The target is a PatA-like N-terminal domain-containing protein from Anaeromyxobacter.

Target sequence: MGAQNPPPCVVRLDDVETLDSAASDRLLALAREAATGELTCYCASGRMQLYLQRGRVAWASDPRHQRAFTAHLKEHARVRAEDIEAVVDSCRATGRPIGETLIERGLATEAQVRAALRHQIGLALHIGRCASKGELAFAPRNYADYDPRFTFGASELIDEEERTARANPTPAPRREPPGR

Starting minibinder, 66 residues: RTQEELEAEYTALFKEFQRLERAGASEAELNAVEDKMYPVKREILDKFGLGAFPLLDEYLNFKDEQ

Computed backbone of the complex, before any changes:
């Protein structure tokens, strides 16, 4: 307990248009340090978390903008909802990774699983970088090793997000709900 | 604490978050629940690894969708 007390890694962000440069700089610094742990953006609109292992991003979590991974698989990889449900139920019972299991069952390719995961991580990064005012905090952790196939470099994610933002001049997190 | 016990605690908080969100709770109320979720999530990750939590997260999100 004492050895894992909250680290003094809180960075308060001044009133700027976005968290953009501060979040990018922090993520790149953590990548250079080969850091393992959770980078959290605290802002008025919620918590966004990136999970790092040895400087690479392996997962993202945002309870308010969730389901991006499985939604992407359904929409872009055409994986049937019933098949995803079966895999999720099986993986929960066995503790095995969902992405690996989808590939093993021939339901999705490695490229499709990586694309869905990249989408989820990229969305969380974009929302966090576009939030006005907030705090960045990093909590060091000691995670078990993960499959490198399902991790992404910080520079890769930032470059992709910047390219998307330049092509779409809608910078604010104030987004229309996915209507339909 | 076992993985099952931690996941049950996280699941209860996840359901509370969803209830509050659907009820139109303020951002501060939602943030307060997330702050309770965060330590449980950290313990799951520390004890059982990165793969254990994304699986739980996607499971809960998928089941809530239905």
């Amino acid at each position: 307990m004492g050895a894992q007390n909250p680290p003094p890694c809180v960075v308060r962000l001044d009133d700027v248009e976005t968290l953009d440069s501060a979040a990018s700089d922090r993520l790149l610094a953590l990548a250079r340090e080969a850091a393992t742990g959770e980078l959290t953006c605290y802002c008025a609109s919620g918590r966004m978390q990136l999970y790092l292992q040895r400087g690479r991003v392996a997962w993202a979590s945002d309870p308010r903008h969730q389901r991006a991974f499985t939604a992407h698989l359904k929409e872009h990889a055409r994986v049937r909802a019933e098949d995803i449900e079966a895999v999720v139920d099986s993986c929960r019972a066995t503790g095995r990774p969902i992405g690996e299991t989808l590939i093993e069952r021939g339901l999705a390719t490695e490229a499709q699983v990586r694309a869905a995961l990249r989408h989820q991580i990229g969305l969380a990064l974009h929302i966090g970088r576009c939030a006005s005012k907030g705090e960045l905090a990093f909590a060091p952790r000691n995670y078990a090793d993960y499959d490198p196939r399902f991790t992404f470099g910080a520079s890769e994610l930032i470059d992709e997000e910047e390219r998307t933002a330049r092509a779409n001049p809608t910078p604010a997190p104030r987004r229309e709900p996915p209507g339909r | 604490r076992t993985q099952e016990e931690l996941e049950a605690e996280y699941t209860a908080l996840f359901k509370e978050f969803q209830r509050l969100e659907r009820a139109g709770a303020s951002e501060a109320e939602l943030n307060a629940v997330e702050d309770k979720m965060y330590p449980v999530k950290r313990e799951i990750l520390d004890k059982f690894g990165l793969g254990a939590f994304p699986l739980l997260d996607e499971y809960l999100n998928f089941k809530d969708e239905q």

All structures here are computed, and every effect on binding is a prediction drawn from them rather than a measurement.

## Round 1: positions 41 and 65

The binder takes p.Lys41Ala and p.Glu65Tyr together, and predicted binding is reduced. In the starting design, Lys41 on helix 2 hydrogen bonds to target Gln49 and Ser61, while Glu65 on helix 3 lies against target Arg67 and forms a salt bridge with target Lys74. The variant cannot be placed reliably, so its contacts are unknown, and neither mutation can be blamed alone. The starting design remains the parent sequence.

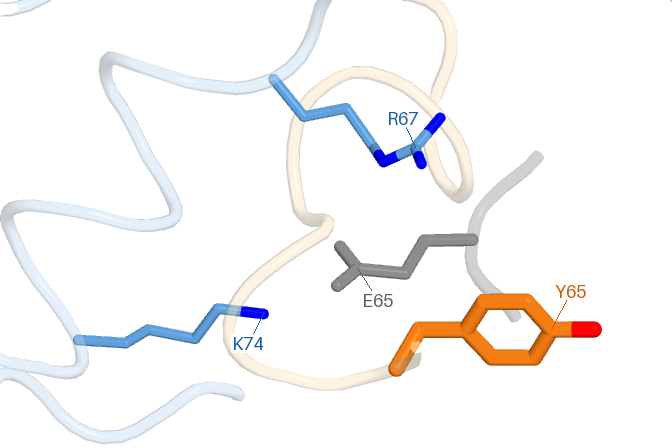
The p.Glu65Tyr site, overlaid on the earlier pose, with the old side chain gray, the new one orange, and target Arg67 and Lys74 blue. Here and below, any dashes link polar atoms that lie close in one sampled model; the description keeps to bonds found in a majority of the models.

## Round 2: position 41

With p.Lys41Asp alone, predicted affinity decreases sharply, and the mutation is dropped. Again there is no dependable pose. A short carboxylate lacks the reach of lysine and cannot donate its hydrogen bonds, so losing the links to target Gln49 and Ser61 is a plausible cause.

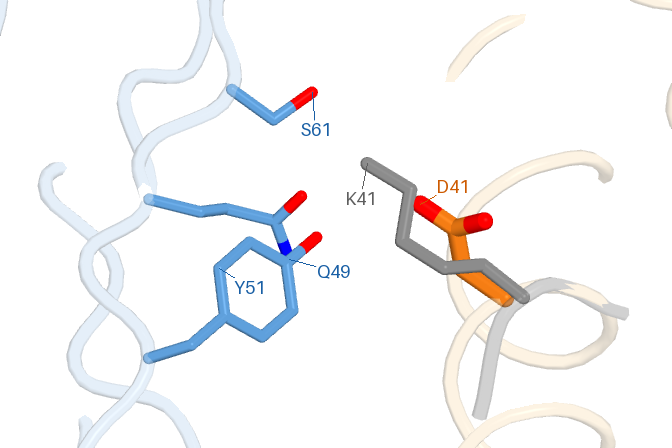
The p.Lys41Asp site, overlaid on the earlier pose, with target Gln49, Tyr51 and Ser61.

## Round 3: positions 18 and 27

The combination of p.Gln18Asn and p.Glu27Asp ranks higher and becomes the parent sequence. On binder helix 1, Gln18 has no persistent partner, whereas Asn18 hydrogen bonds to target Gln66, which binder Phe14 now also contacts. On helix 2, the shorter Asp27 preserves the salt bridge to target Arg64. The added contacts may account for the gain, but the two mutations are not separated.

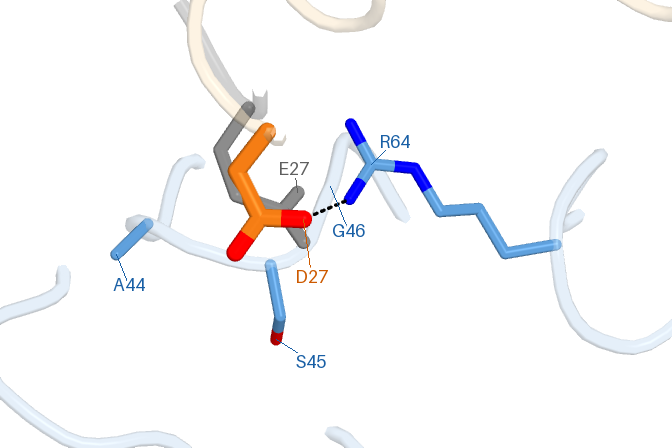
The p.Glu27Asp site with target Ala44, Ser45, Gly46 and Arg64.

## Round 4: positions 35 and 62

Pairing p.Asp35Glu with p.Phe62Tyr gives lower predicted affinity, so neither is kept. Binder Glu35 retains the salt bridge to target Arg47. On helix 3, Phe62 sits against target Thr70, Ile84, Glu85 and Val88; tyrosine adds a hydrogen bond to the backbone of target Ala81 but gives up Val88. The hydroxyl may suit this partly hydrophobic patch poorly, or the longer acid at 35 may carry the cost.

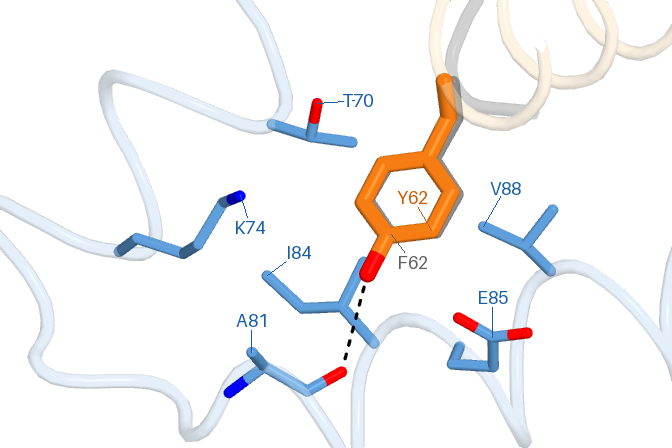
The p.Phe62Tyr site with target Thr70, Lys74, Ala81, Ile84, Glu85 and Val88.

## Round 5: positions 56 and 65

A variant carrying p.Leu56Thr and p.Glu65Gln ranks far lower and is set aside. Binder Leu56 only grazes target Arg92, and threonine makes no lasting contact. Binder Gln65 still rests on target Arg67 but, being neutral, loses the salt bridge to target Lys74. That charge pair is a likely contributor, although a β-branched threonine could also unsettle helix 3.

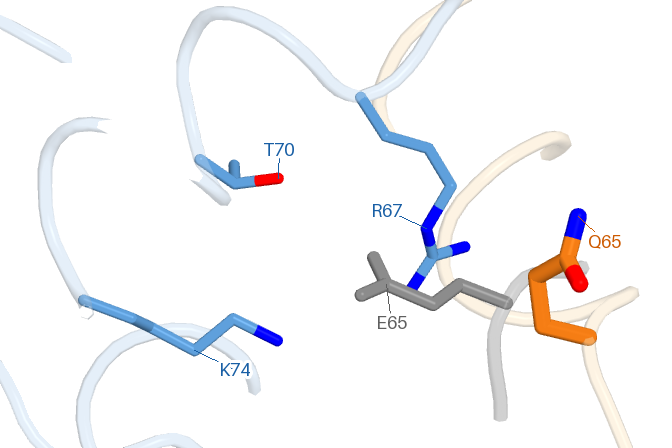
The p.Glu65Gln site with target Arg67, Thr70 and Lys74.

## Round 6: position 34

After p.Glu34Lys, predicted binding is greatly reduced, and the parent sequence stands. Glu34, on binder helix 2, forms a salt bridge with target Arg64, lies against target Arg47 and hydrogen bonds to its backbone. No trustworthy pose emerges for the lysine variant, but a positive charge between two arginines would presumably turn attraction into repulsion.

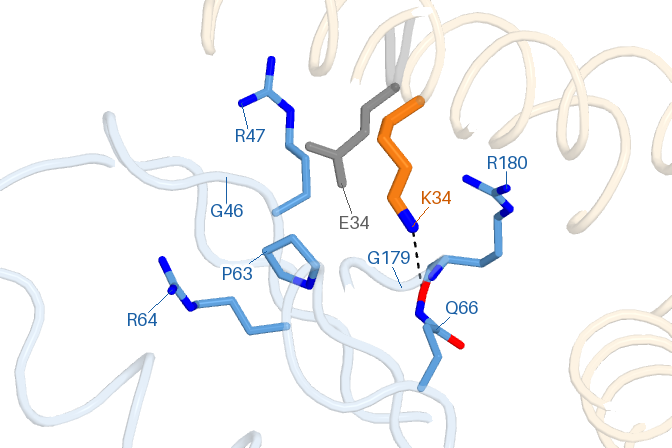
The p.Glu34Lys site with target residues including Arg47, Pro63, Arg64 and Gln66.

## Round 7: position 35

The p.Asp35Ser variant is inferior by the score and is discarded. Binder Asp35 pairs with target Arg47, whereas serine finds no stable partner. Since this is a single mutation, it suggests that the salt bridge from helix 2 is useful and that a small neutral hydroxyl cannot replace it.

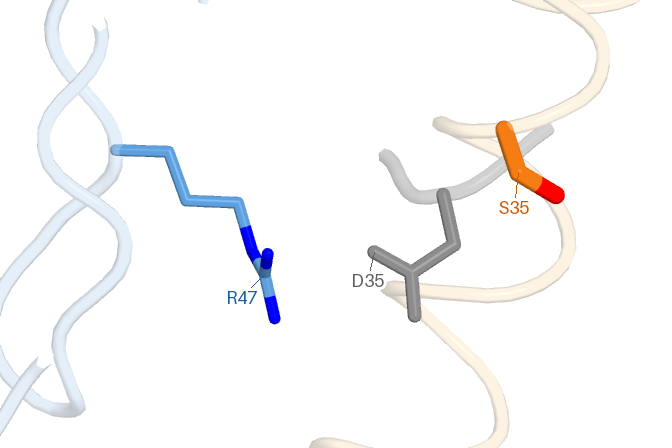
The p.Asp35Ser site with target Arg47.

## Round 8: position 58

With p.Glu58Gln, predicted affinity increases, and the mutation joins the parent sequence. Glu58 on binder helix 3 hydrogen bonds to target Thr70 but otherwise sits among the hydrophobic target residues Trp59, Phe69 and Ile98. Glutamine contacts target Trp59, Pro97 and Ile98 and hydrogen bonds to the Ile98 backbone. A neutral amide is probably cheaper to withdraw from water here, and it can donate a hydrogen bond as well as accept one.

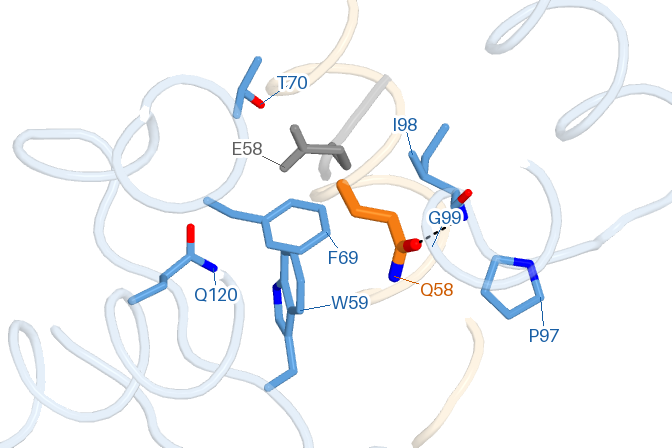
The p.Glu58Gln site with target residues including Trp59, Phe69, Thr70, Pro97 and Ile98.

## Round 9: positions 17 and 50

Together, p.Phe17Tyr and p.Leu50Ala rank lower, and both are left behind. Binder Tyr17 keeps the contact with target Pro63 and trades packing against target Arg64 for a hydrogen bond. Binder Leu50 covers a broad target patch that includes Glu38, Tyr51 and Arg141, while alanine reaches only target Ala144 and Tyr146. The lost packing seems the likelier cause, though it is not isolated.

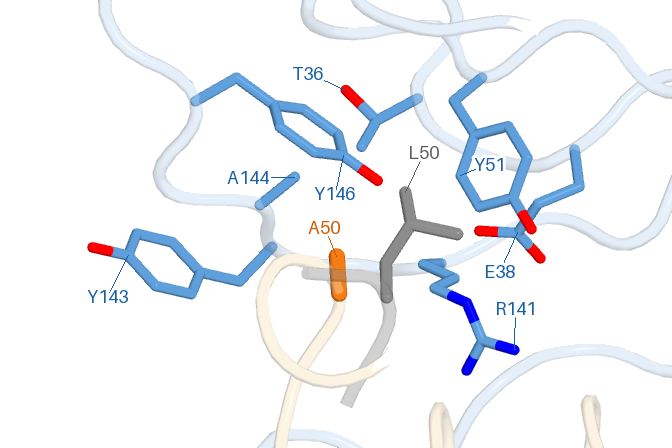
The p.Leu50Ala site with target residues including Glu38, Tyr51, Arg141, Ala144 and Tyr146.

## Round 10: position 54

Introducing p.Pro54Ile improves predicted binding and gives the next parent sequence. Pro54 on binder helix 3 touches target Tyr51, Trp59 and Tyr146; isoleucine keeps the last two and picks up target Ala58. The binder also shifts, and its Lys41 gains a hydrogen bond to target Tyr51. Isoleucine may fit this aromatic surface better, and removing proline frees the backbone, so the benefit could be local or come from the new seating.

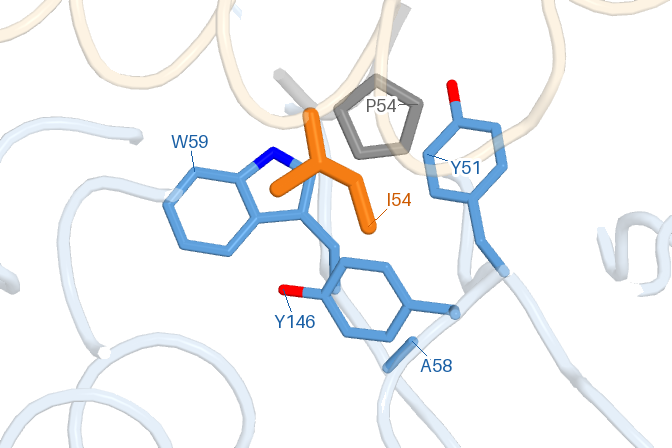
The p.Pro54Ile site with target Tyr51, Ala58, Trp59 and Tyr146.

## Round 11: position 35

For p.Asp35Trp, predicted affinity is lower, so aspartate stays. The indole only brushes target Arg47, where the acid makes a salt bridge. Small and large neutral side chains have now both ranked lower at this binder position, which points to a need for charge. The glutamate of round 4 came with another mutation, leaving open whether length matters too.

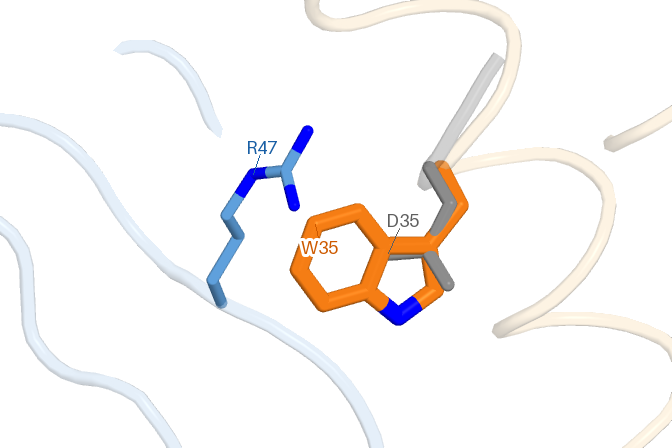
The p.Asp35Trp site with target Arg47.

## Round 12: position 30

The mutation p.Leu30Asn leaves predicted binding essentially unchanged and is not adopted. Leu30 on binder helix 2 leans on target Arg64 and Arg175, while asparagine scarcely reaches Arg64. Binder Asn31 also loses its hydrogen bond to that arginine. These contacts appear dispensable, or are offset by small adjustments elsewhere.

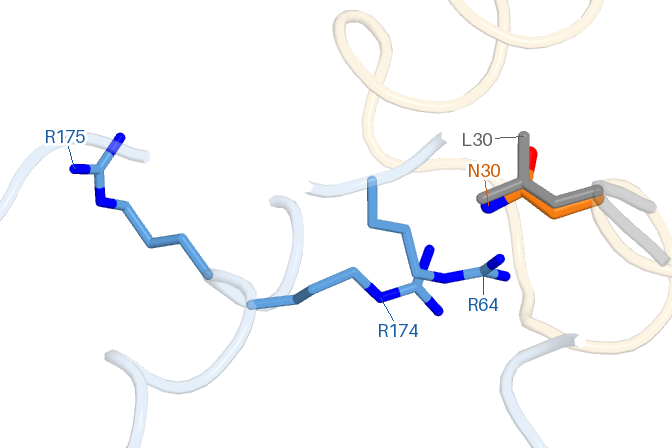
The p.Leu30Asn site with target Arg64, Arg174 and Arg175.

## Round 13: positions 21 and 62

With p.Glu21Tyr and p.Phe62Leu, the design ranks about level with the parent sequence, which is retained. Binder Tyr21 keeps the contacts with target Arg64 and Arg175 and adds target Pro177. Binder Leu62 meets target Thr70, Ile84, Glu85 and Val88, just as phenylalanine does. Unless the two effects cancel, this patch accepts an aliphatic side chain as readily as a ring.

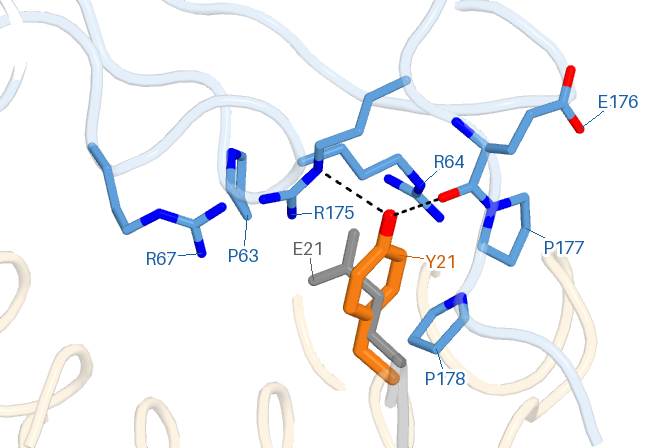
The p.Glu21Tyr site with target residues including Arg64, Arg175 and Pro177.

## Round 14: position 49

After p.Gly49Ser, predicted affinity is about the same, and glycine is kept. Gly49, in the binder loop before helix 3, makes glancing contact with target Asp145, and serine has no consistent partner. The backbone hydrogen bonds from binder Leu50 and Gly51 to Asp145 also disappear, suggesting that they add little on balance.

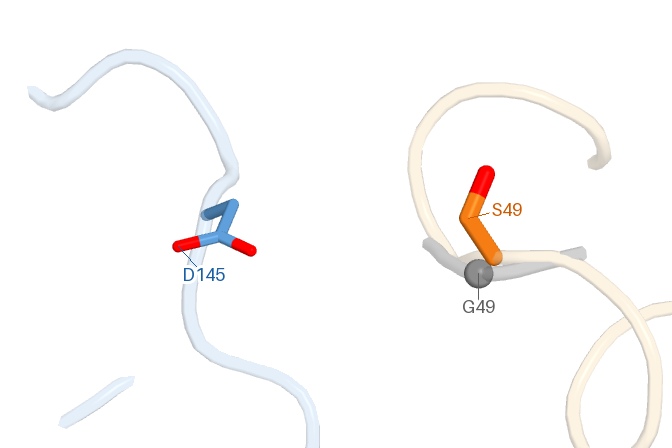
The p.Gly49Ser site with target Asp145.

## Round 15: positions 21 and 50

When p.Glu21Leu accompanies p.Leu50Val, predicted affinity decreases, and neither goes forward. Binder Glu21 rests on target Arg64 and Arg175, but leucine merely skims target Pro63 and Arg64. Binder Val50 holds on to target Tyr51 while losing target Tyr143 and Tyr146. As in round 9, a shorter side chain at 50 covers less surface, which may matter, although both rounds include a second mutation.

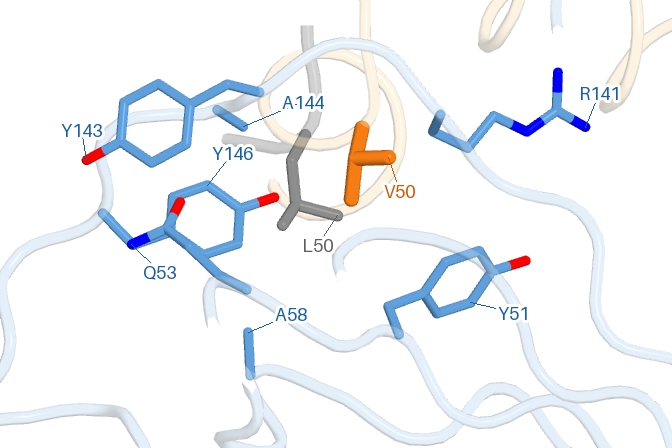
The p.Leu50Val site with target residues including Tyr51, Tyr143 and Tyr146.

## Round 16: position 45

The p.Leu45Tyr variant is superior by the score and takes over as the parent sequence. Leu45 on binder helix 2 contacts target Tyr51 and Tyr143. Tyrosine keeps both, lies against target Arg141 and hydrogen bonds to target Glu38, while binder Tyr38 gains contacts with target Thr40 and Tyr42. A ring with a polar tip seems well matched to a site where aromatic and charged residues meet.

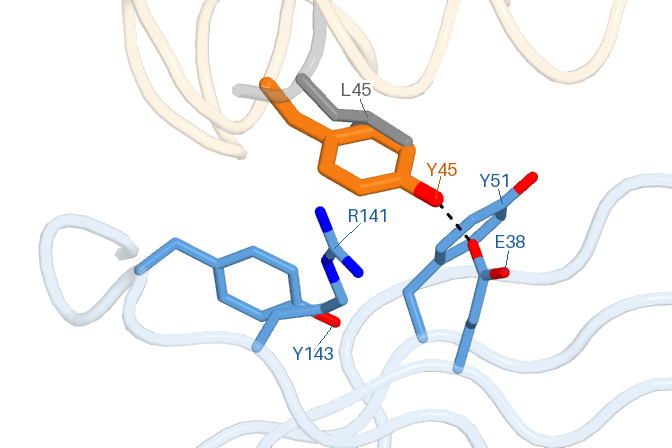
The p.Leu45Tyr site with target Glu38, Tyr51, Arg141 and Tyr143.

## Round 17: position 57

With p.Asp57Leu, predicted affinity is much lower, and the mutation is rejected. Asp57 on binder helix 3 hydrogen bonds to target Trp59, whereas leucine can only lie against it. Distant contacts go too, including the salt bridge from binder Glu21 to target Arg175. The hydrogen bond may help position the whole binder, since the local change alone hardly explains so large an effect.

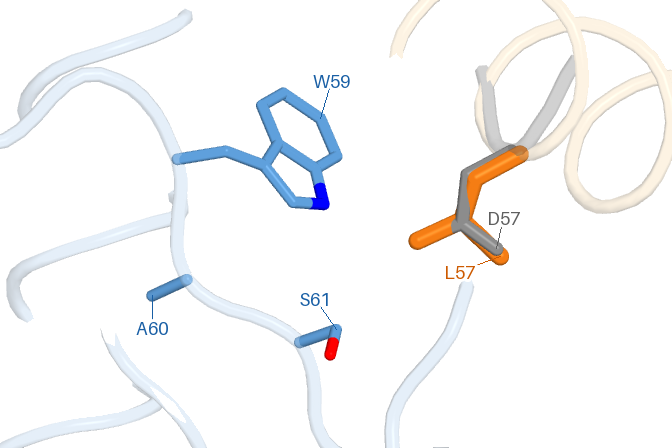
The p.Asp57Leu site with target Trp59, Ala60 and Ser61.

## Round 18: position 42

The mutation p.Arg42Asn reduces predicted binding, so arginine remains. Binder Arg42 forms a salt bridge with target Glu38 but sits close to the like charge of target Arg141. Asparagine hydrogen bonds to Arg141 instead, and binder Tyr45 loses its hydrogen bond to Glu38. Binder Lys41 switches to pairing with Glu38 and gives up its hydrogen bond to target Tyr51. Disturbing this network apparently costs more than relieving the repulsion returns.

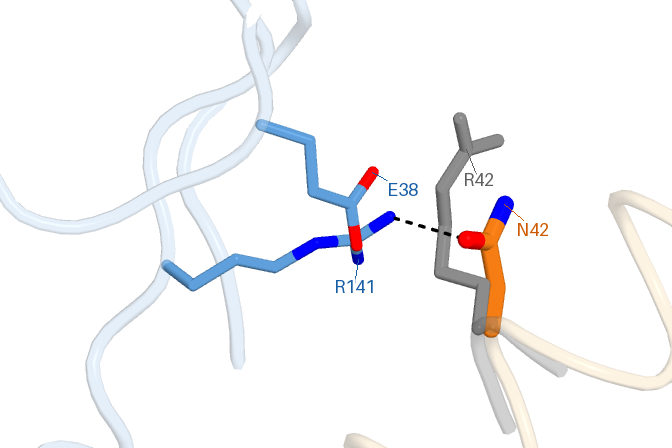
The p.Arg42Asn site with target Glu38 and Arg141.

## What the target wants from a binder

The best design is that of round 16, carrying p.Gln18Asn, p.Glu27Asp, p.Leu45Tyr, p.Pro54Ile and p.Glu58Gln. It ranks far higher than the start, and its interface is predicted with confidence.

Final sequence: RTQEELEAEYTALFKEFNRLERAGASDAELNAVEDKMYPVKREIYDKFGLGAFILLDQYLNFKDEQ

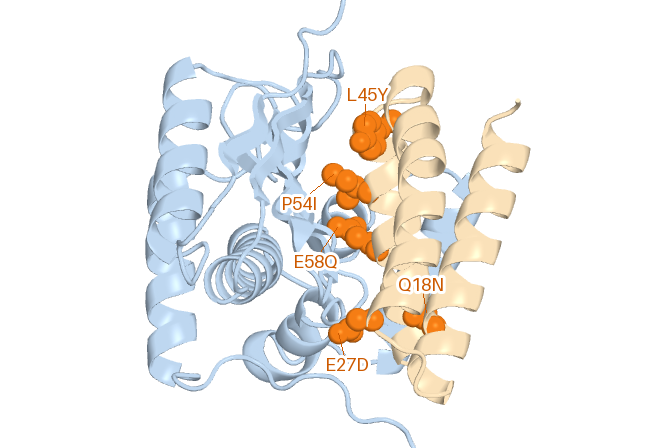
The whole final complex, with the target pale blue, the binder pale orange, and side chains that differ from the start as orange spheres.

The predictions favor acids at binder positions 27, 34 and 35, facing target Arg47 and Arg64. Further along helix 2, they favor long basic side chains at 41 and 42 and tyrosine at 45, which form a polar network with target Glu38, Gln49 and Tyr51.

On helix 3, they favor isoleucine at 54 and probably leucine at 50 against the target's aromatic surface, with aspartate at 57 and neutral glutamine at 58 beside target Trp59. Position 62 appears to take phenylalanine or leucine against target Ile84 and Val88, and an acid at 65 seems to suit target Lys74, though both conclusions rest on paired mutations. Binder positions 30 and 49 look more tolerant.

The changes to avoid most, by these predictions, are charge reversal at binder positions 34 or 41, leucine at 57, and the combination of threonine at 56 with glutamine at 65. Removing the charge at 35 or 42 is also disfavored, as may be shortening the side chain at 50.